Designing an antibody against an SCP2 domain

The target is an SCP2 domain-containing protein from Thermoanaerobaculum, or possibly one domain of it. Its site consists of short helical stretches and the loops between them.

Target sequence: MELAKLFSQEGGEALRAAINAQERWQKEAAGWTAALGLVVEQSAGSQALLVKLENGTCQEVRPVAEAELEHADFVLRGSESLWRGILSGQVDPVGAVFMGKLKVARGNVMALSARTGAARLLLETAKGVLEGLA

Starting antibody Fv: VH: EVQLVESGGGLVQPGGSLRLSCAASGFTISDYNISWVRQAPGKGLEWVASINPYTGYSDYADSVKGRFTISADTSKNTAYLQMNSLRAEDTAVYYCARDKGDDFAFALWGQGTLVTVSS VL: DIQMTQSPSSLSASVGDRVTITCRASQDIGDELAWYQQKPGKAPKLLIYSASSLESGVPSRFSGSGSGTDFTLTISSLQPEDFATYYCQQYGGEYYTFGQGTKVEIK

In silico complex, binder last:
């Protein structure tokens, strides 16, 4: 599983399109306006995705430098092995966040609790996108 | 002085219940994850359950899921393990442990409390 | 579930010997591995976290190495107080899993 394929312009656009096509997304993300950062720690730096939501619609998903996440509402930061576990379905992302294994580097973990369904669906969709980018 | 002290162990019949306590001193438990780890006589270590007392989120080993409940009372700085439907294979010394906060290795351990499940 | 296979199950050694204990994970866990020492009747004691980071207060003769699936604990010059059982433990997956333990005995 190559995380770099998801953390790319092509991977980001595929995720944006796929998540907006999910019927469940409209219910789970209803009314949610937020900027989210997903950060993978690596031995020589990091890879990051910016996910912009506006009133329940995913407007943009693109790779960014980690510094561009300074004003995101939430930043989820984890090791490469943790992200591989989440995106393979071996690790429950909600559990990972609330046990602190996937760190909420920006934002409040309790404030994110109202959106666990949307967050889970986003990551499940990302798994499917990554598998399709073979 | 930073420590964890377990209590509540004892002899119980199969199918019975027991509640273990893990009292923390010298630190605030809501700053860390708290776990229970057990060791059957002459055997290795087995993780049982963990809780983040700040979020209230908990997780369990498959061998105890549905029978054991981990909880925390932050006002008493104490974690608990409620053990129901006990079986002979639950016989063990039960340790509570605390992580490092920014790493999930178990940096601090209590002395352990013995639970014996026998007819 | 991630299985941890520890070897050897026991060994005999003399004071001053170099001792090596290995631990293998059934899948890639990165560096999310700890080593513990346990003496009879006592709680485990953390030696190494993040595969290679020495816990505060632990003698420098203990070292850890490895990443991915293969990990090693080394005691460079065994001391009398080092006769104990050693456990590896992964925390890279959803659950925590310990190795079966390695008993280090005096020869």
């Amino acid at each position: 599983m190559e995380l770099a394929k998801l953390f790319s312009q092509e991977g980001g656009e595929a995720l944006r399109a796929a998540i907006n096509a999910q019927e469940r997304w409209q219910k789970e993300a209803a009314g949610w306006t937020a900027a989210l950062g997903l950060v993978v720690e690596q031995s020589a730096g990091s890879q990051a995705l910016l996910v912009k939501l506006e009133n329940g619609t995913c407007q943009e998903v693109r790779p960014v430098a980690e510094a561009e996440l300074e004003h995101a509402d939430f930043v989820l930061r984890g090791s490469e092995s943790l992200w591989r576990g989440i995106l393979s379905g071996q690790v429950d992302p909600v559990g990972a966040v609330f046990m602190g294994k996937l760190k909420v580097a920006r934002g409040n973990v309790m404030a994110l609790s109202a959106r666990t369904g949307a967050a889970r669906l986003l990551l499940e969709t990302a798994k499917g996108v990554l598998e399709g980018l073979a | 002085e930073v420590q964890l002290v377990e209590s509540g162990g004892g002899l119980v019949q199969p199918g019975g219940s027991l509640r273990l306590s893990c009292a923390a001193s010298g630190f605030t438990i809501s700053d860390y994850n708290i776990s229970w780890v057990r060791q059957a006589p002459g055997k290795g270590l087995e993780w049982v359950a963990s809780i983040n007392p700040y979020t209230g989120y908990s997780d369990y080993a498959d061998s105890v899921k549905g029978r054991f409940t981990i909880s925390a009372d932050t006002s008493k700085n104490t974690a608990y393990l409620q053990m129901n439907s006990l079986r002979a294979e639950d016989t063990a010394v039960y340790y509570c442990a605390r992580d490092k906060g920014d790493d999930f290795a178990f940096a601090l351990w209590g002395q352990g409390t013995l639970v014996t499940v026998s007819s | 579930d991630i299985q941890m296979t520890q070897s050897p199950s026991s060994l005999s050694a003399s004071v001053g010997d170099r001792v090596t204990i290995t631990c293998r994970a059934s899948q890639d866990i990165g560096d999310e591995l700890a080593w513990y020492q346990q003496k009879p009747g006592k709680a485990p004691k953390l030696l190494i976290y993040s595969a290679s980071s020495l816990e505060s207060g632990v003698p420098s003769r203990f070292s850890g190495s490895g990443s991915g699936t293969d990990f090693t604990l080394t005691i460079s010059s065994l001391q009398p107080e080092d006769f104990a059982t050693y456990y590896c433990q992964q925390y890279g997956g959803e659950y925590y899993t310990f190795g079966q333990g390695t008993k280090v005995e005096i020869k």

The site spans Ser81 to Lys101, plus Val109 and Met110. H: and L: mark the antibody's heavy and light chains, each numbered sequentially; unprefixed residues are the target's. All structures, and all verdicts on whether binding rises, falls or holds, are computed rather than measured. Each trial modifies the parent, the best design so far, and its substitutions carry forward only if the variant becomes the new parent.

1. Problem: What follows from changing L: glutamate 32 to histidine in CDR-L1? Solution: It is predicted to diminish binding greatly. L:Glu32 hydrogen-bonds to Ser81, whereas the variant has no reliable pose. The ring may fit poorly beside that helix.

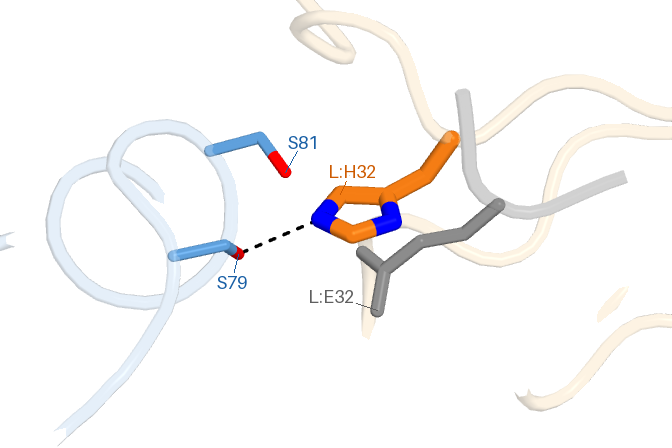
L: glutamate 32 to histidine near Ser79 and Ser81, with the old side chain gray, the new one orange and target residues blue. Here and below, any dashes link polar atoms that lie close in one sampled model; the text goes by what most predictions agree on, which may be fewer bonds.

2. Problem: How do H: asparagine 33 to phenylalanine (CDR-H1) and L: glycine 93 to isoleucine (CDR-L3) fare together? Solution: They are predicted to diminish binding sharply. H:Asn33 hydrogen-bonds to Met99's backbone, and L:Gly93's backbone to Lys101. The variant's placement is uncertain, and either bulky newcomer could be responsible.

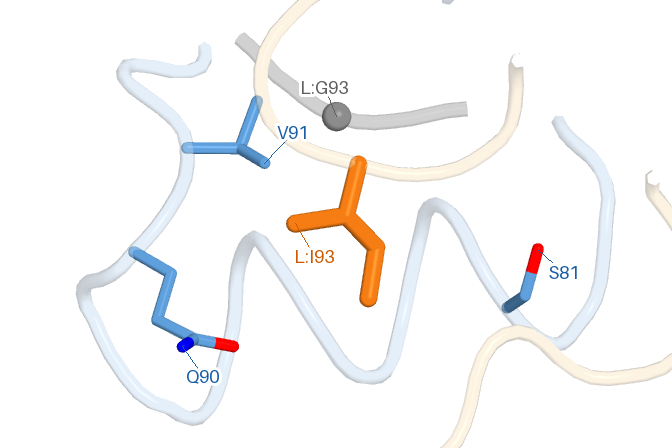
L: glycine 93 to isoleucine, with Ser81, Gln90 and Val91.

3. Problem: What about H: serine 50 to arginine (CDR-H2) with H: aspartate 102 to leucine (CDR-H3)? Solution: The pair is predicted to diminish binding severely. The original residues only graze Met99 and Lys103, respectively, and no dependable pose emerges. These faint contacts do not explain the loss.

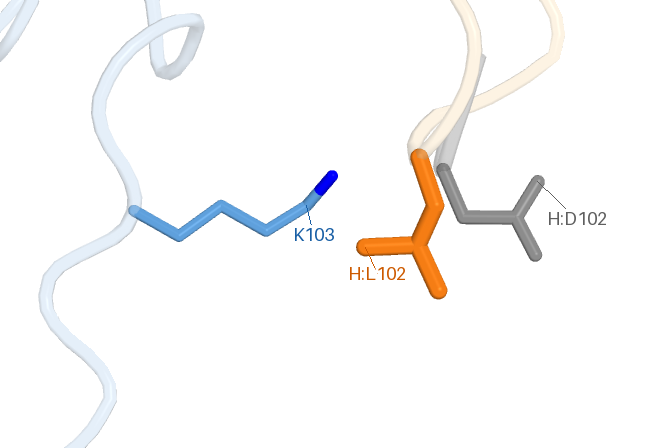
H: aspartate 102 to leucine near Lys103, with the variant overlaid on the parent's pose.

4. Problem: What happens on changing H: tyrosine 57 to valine in CDR-H2? Solution: This is predicted to diminish binding greatly. The tyrosine lies against Gly95, Phe98 and Met99; the variant cannot be placed reliably. Valine is probably too short to cover this hydrophobic patch.

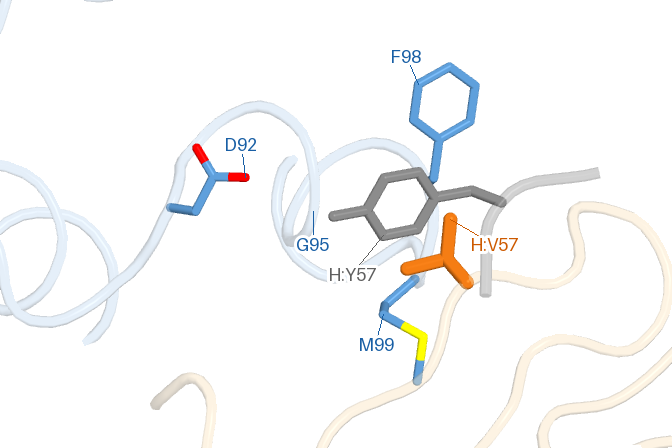
H: tyrosine 57 to valine, with Asp92, Gly95, Phe98 and Met99.

5. Problem: How does H: tyrosine 57 to methionine fare with L: tyrosine 91 to histidine (CDR-L3)? Solution: The combination is predicted to diminish binding sharply. No trustworthy pose results. Flexible methionine may be a poor stand-in for a flat ring, though replacing L:Tyr91, which brushes Lys101, could also matter.

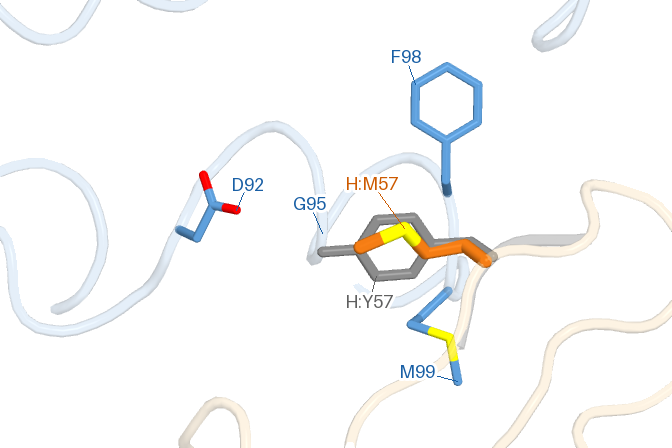
H: tyrosine 57 to methionine, overlaid on the parent's pose, with Gly95, Phe98 and Met99.

6. Problem: What results from H: asparagine 52 to tryptophan (CDR-H2) plus L: isoleucine 29 to leucine (CDR-L1)? Solution: This variant is predicted to diminish binding severely. H:Asn52 hydrogen-bonds to Phe98's backbone and touches Met99, while L:Ile29 skims Ser81. The new pose is unresolved; crowding by tryptophan is plausible but untested alone.

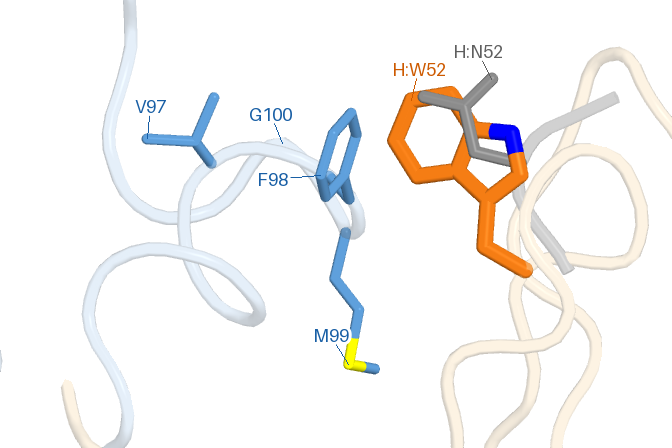
H: asparagine 52 to tryptophan, with Val97, Phe98, Met99 and Gly100.

7. Problem: What does H: asparagine 33 to glutamine do? Solution: It is predicted to diminish binding. Glutamine still touches Met99 but loses the backbone hydrogen bond, suggesting that the amide needs asparagine's shorter reach. L:Gly92 gains a bond to Ser81, but contacts with Met110 and Gln90 lapse.

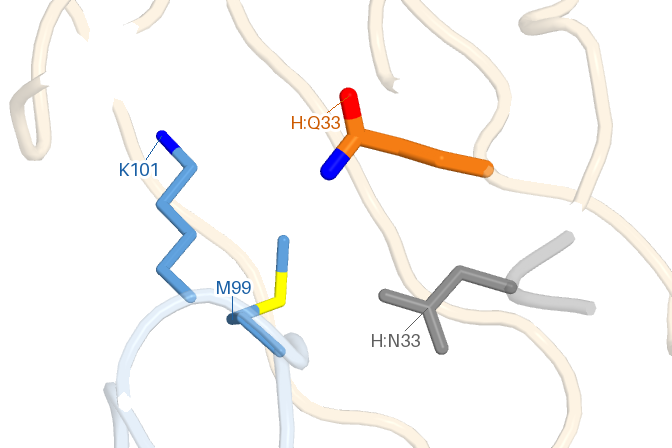
H: asparagine 33 to glutamine, with Met99 and Lys101.

8. Problem: What about H: serine 50 to isoleucine with L: glycine 30 to asparagine (CDR-L1)? Solution: Together they are predicted to diminish binding. H:Ile50 meets Met99 and L:Asn30 meets Gln42, but the pose shifts. H:Thr55 loses its hold on Phe98's backbone and Met110, and L:Asp28 approaches the like-charged Glu80. These costs apparently outweigh new hydrogen bonds to Ser43 and Lys101.

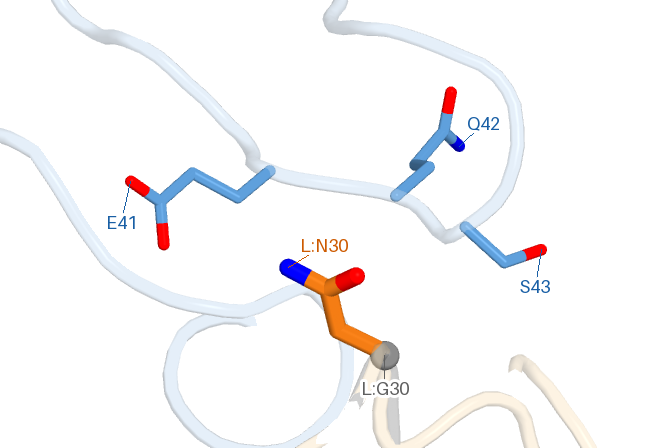
L: glycine 30 to asparagine near Glu41, Gln42 and Ser43, with the parent overlaid on the new pose.

9. Problem: How do L: glycine 93 to serine and L: glutamate 94 to glutamine fare in CDR-L3? Solution: They are predicted to boost binding, and the variant becomes the parent. L:Ser93 keeps the backbone bond to Lys101, and L:Tyr91 adds another, although L:Glu32 loses its bond to Ser81. Where glutamate only grazed Asp92, L:Gln94 rests against it and hydrogen-bonds to its backbone. Removing a negative charge there may help, but neither substitution is isolated.

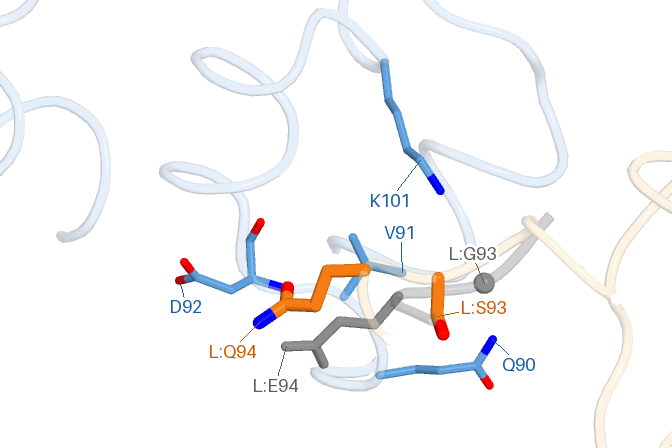
L: glycine 93 to serine and L: glutamate 94 to glutamine, with Gln90, Val91, Asp92 and Lys101.

10. Problem: What follows from L: glutamine 27 to tyrosine with L: glutamate 32 to alanine, both in CDR-L1? Solution: The pair is predicted to boost binding and is carried forward. Glutamine touched Gln90; tyrosine covers Gly85 and Gln90 and hydrogen-bonds to Ser88 and the backbone of Arg84 and Gly85. Glycine's lack of a side chain probably lets the ring approach. L:Ala32 makes no lasting contact, so its share is unclear.

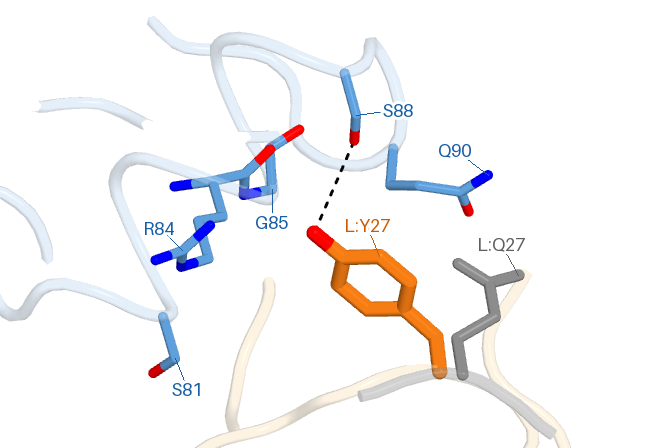
L: glutamine 27 to tyrosine, with Arg84, Gly85, Ser88 and Gln90.

11. Problem: What does L: tyrosine 27 to lysine do? Solution: The substitution is predicted to diminish binding. Lysine merely brushes Gln90, the tyrosine's hydrogen bonds vanish, and CDR-L3 loses contacts with Val91, Gly95 and Lys101. The ring seems to steady the neighboring loop too.

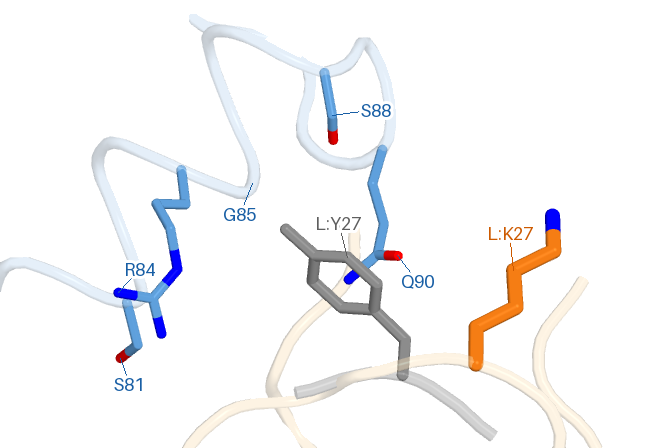
L: tyrosine 27 to lysine, with Arg84, Gly85, Ser88 and Gln90.

12. Problem: What about H: tyrosine 57 to phenylalanine? Solution: It is predicted to diminish binding. The ring keeps Gly95, Phe98 and Met99 and adds Val94, while L:Tyr27 loses its bond to Ser88. The hydroxyl appears to matter, though the local contacts do not show why.

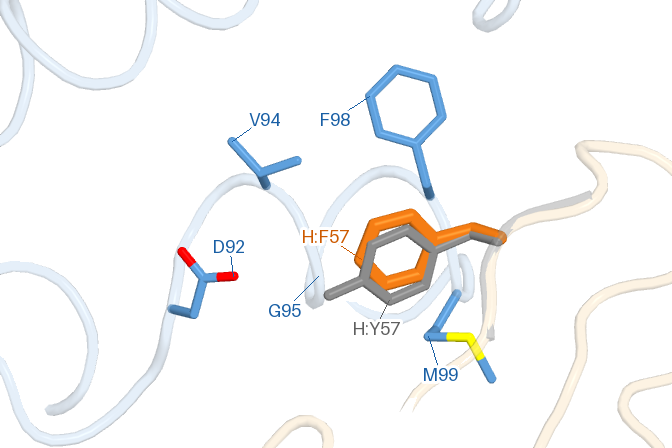
H: tyrosine 57 to phenylalanine, with Val94, Gly95, Phe98 and Met99.

13. Problem: What results from L: glycine 92 to leucine in CDR-L3? Solution: This is predicted to boost binding, giving a new parent. Glycine scarcely reached Leu82 and Val91; leucine nestles against both and Ser81. Filling this hydrophobic space likely outweighs L:Ser93's lost contacts with Val91 and Lys101.

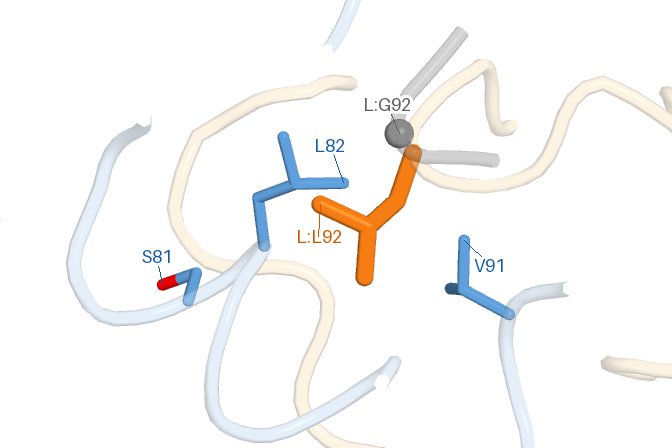
L: glycine 92 to leucine, with Ser81, Leu82 and Val91.

14. Problem: How does H: isoleucine 51 to methionine fare in CDR-H2? Solution: It is predicted to leave binding about the same, so the parent stays. Either residue only skims Met99, and H:Thr55's added contact with Val109 makes no evident difference.

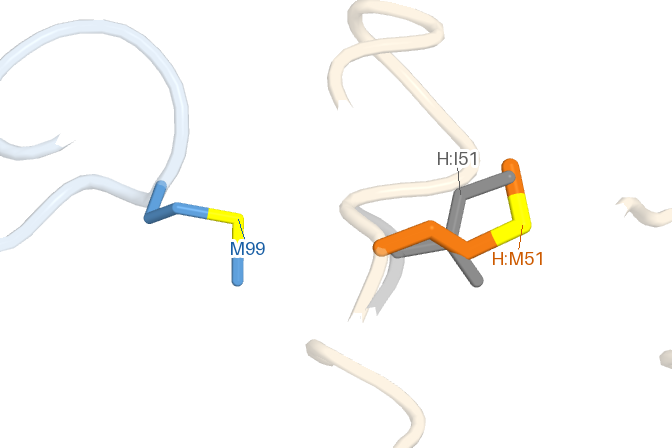
H: isoleucine 51 to methionine, with Met99.

15. Problem: What follows from H: tyrosine 57 to isoleucine plus L: tyrosine 96 to arginine (CDR-L3)? Solution: They are predicted to diminish binding greatly. H:Ile57 retains only Phe98 from the hydrophobic patch. L:Tyr96 lay against Lys101 and hydrogen-bonded to it, whereas arginine brings a like charge close. Both substitutions plausibly contribute.

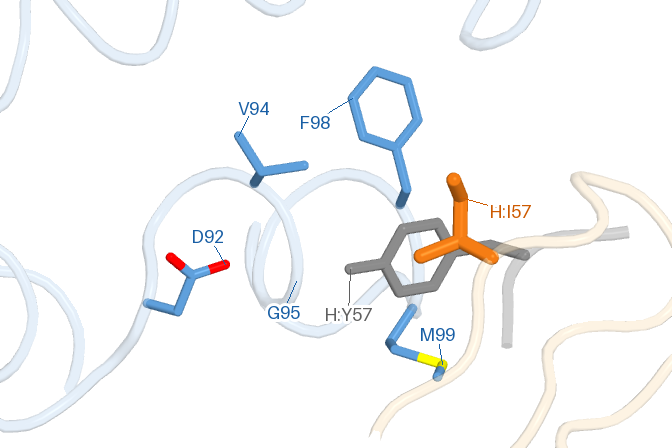
H: tyrosine 57 to isoleucine, with Val94, Gly95, Phe98 and Met99.

16. Problem: What about H: asparagine 33 to valine with L: leucine 92 to tyrosine? Solution: The combination is predicted to diminish binding. H:Val33 touches Met99 but cannot replace asparagine's hydrogen bond. L:Tyr92 keeps leucine's contacts and bonds to the backbone of Ser81 and Gly85, yet L:Tyr27 loses Arg84 and Gly85, perhaps through competition, and L:Tyr96 loses its bond to Lys101. Neither substitution can be blamed alone.

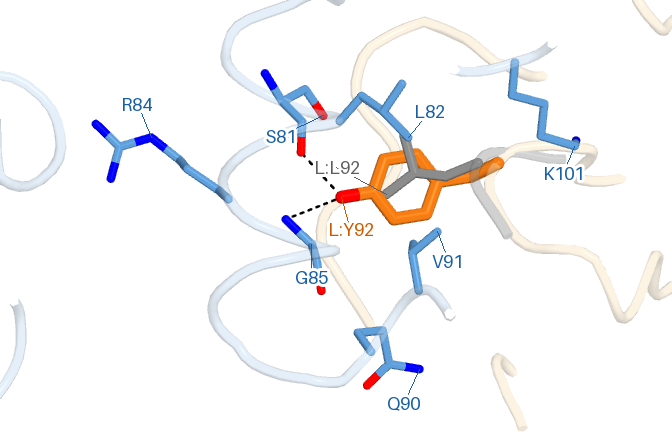
L: leucine 92 to tyrosine, with Ser81, Leu82, Gly85 and Val91.

17. Problem: What does H: phenylalanine 104 to tyrosine do in CDR-H3? Solution: It is predicted to leave binding essentially unchanged, and the parent is kept. Both rings lie against Gly100 and Lys101. The hydroxyl adds bonds to Lys103 and Gly100's backbone, which may only repay the cost of shedding water.

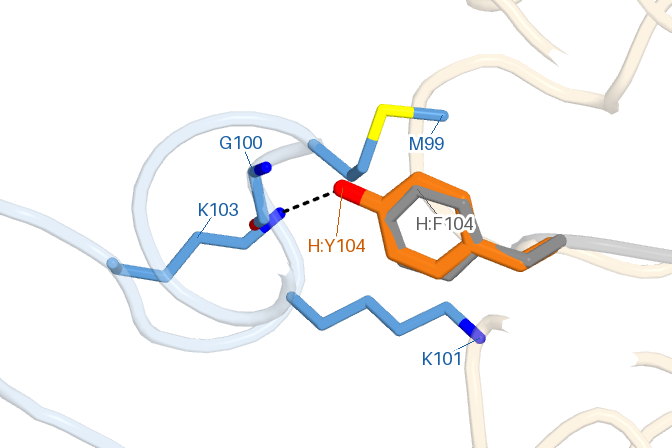
H: phenylalanine 104 to tyrosine, with Gly100, Lys101 and Lys103.

The best design comes from trial 13 and carries L:Tyr27, L:Ala32, L:Leu92, L:Ser93 and L:Gln94, with the heavy chain unchanged. It is predicted to bind far better than the start, with a confidently modelled interface.

Final sequence: VH: EVQLVESGGGLVQPGGSLRLSCAASGFTISDYNISWVRQAPGKGLEWVASINPYTGYSDYADSVKGRFTISADTSKNTAYLQMNSLRAEDTAVYYCARDKGDDFAFALWGQGTLVTVSS VL: DIQMTQSPSSLSASVGDRVTITCRASYDIGDALAWYQQKPGKAPKLLIYSASSLESGVPSRFSGSGSGTDFTLTISSLQPEDFATYYCQQYLSQYYTFGQGTKVEIK

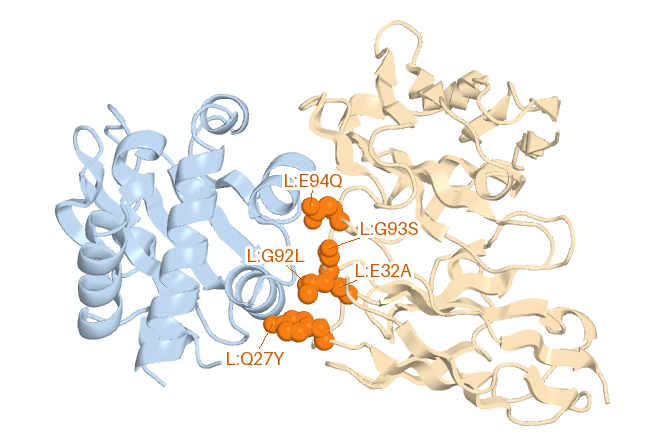
The final complex, with the target pale blue, the binder pale orange and side chains that differ from the start as orange spheres.

On the heavy chain, the predictions favor H:Tyr57 over the Val94, Gly95, Phe98 and Met99 patch, with short polar H:Asn33, H:Asn52 and H:Thr55 bonding to the backbone of Phe98 and Met99. Either phenylalanine or tyrosine suits H:104 beside Gly100 and Lys101.

On the light chain, they favor L:Tyr27 against the Arg84 to Ser88 helix, hydrophobic L:Leu92 beside Leu82 and Val91, and L:Tyr96 with the L:Tyr91 backbone engaging Lys101. Small L:Ala32 and L:Ser93 and neutral L:Gln94 are also favored, though each is tested only in combination.

The predictions argue against replacing H:Tyr57 or H:Asn33, histidine at L:32, lysine at L:27 and, less certainly, positive charge beside Lys101. Extra contacts offer no predicted benefit when they cost the design these established ones.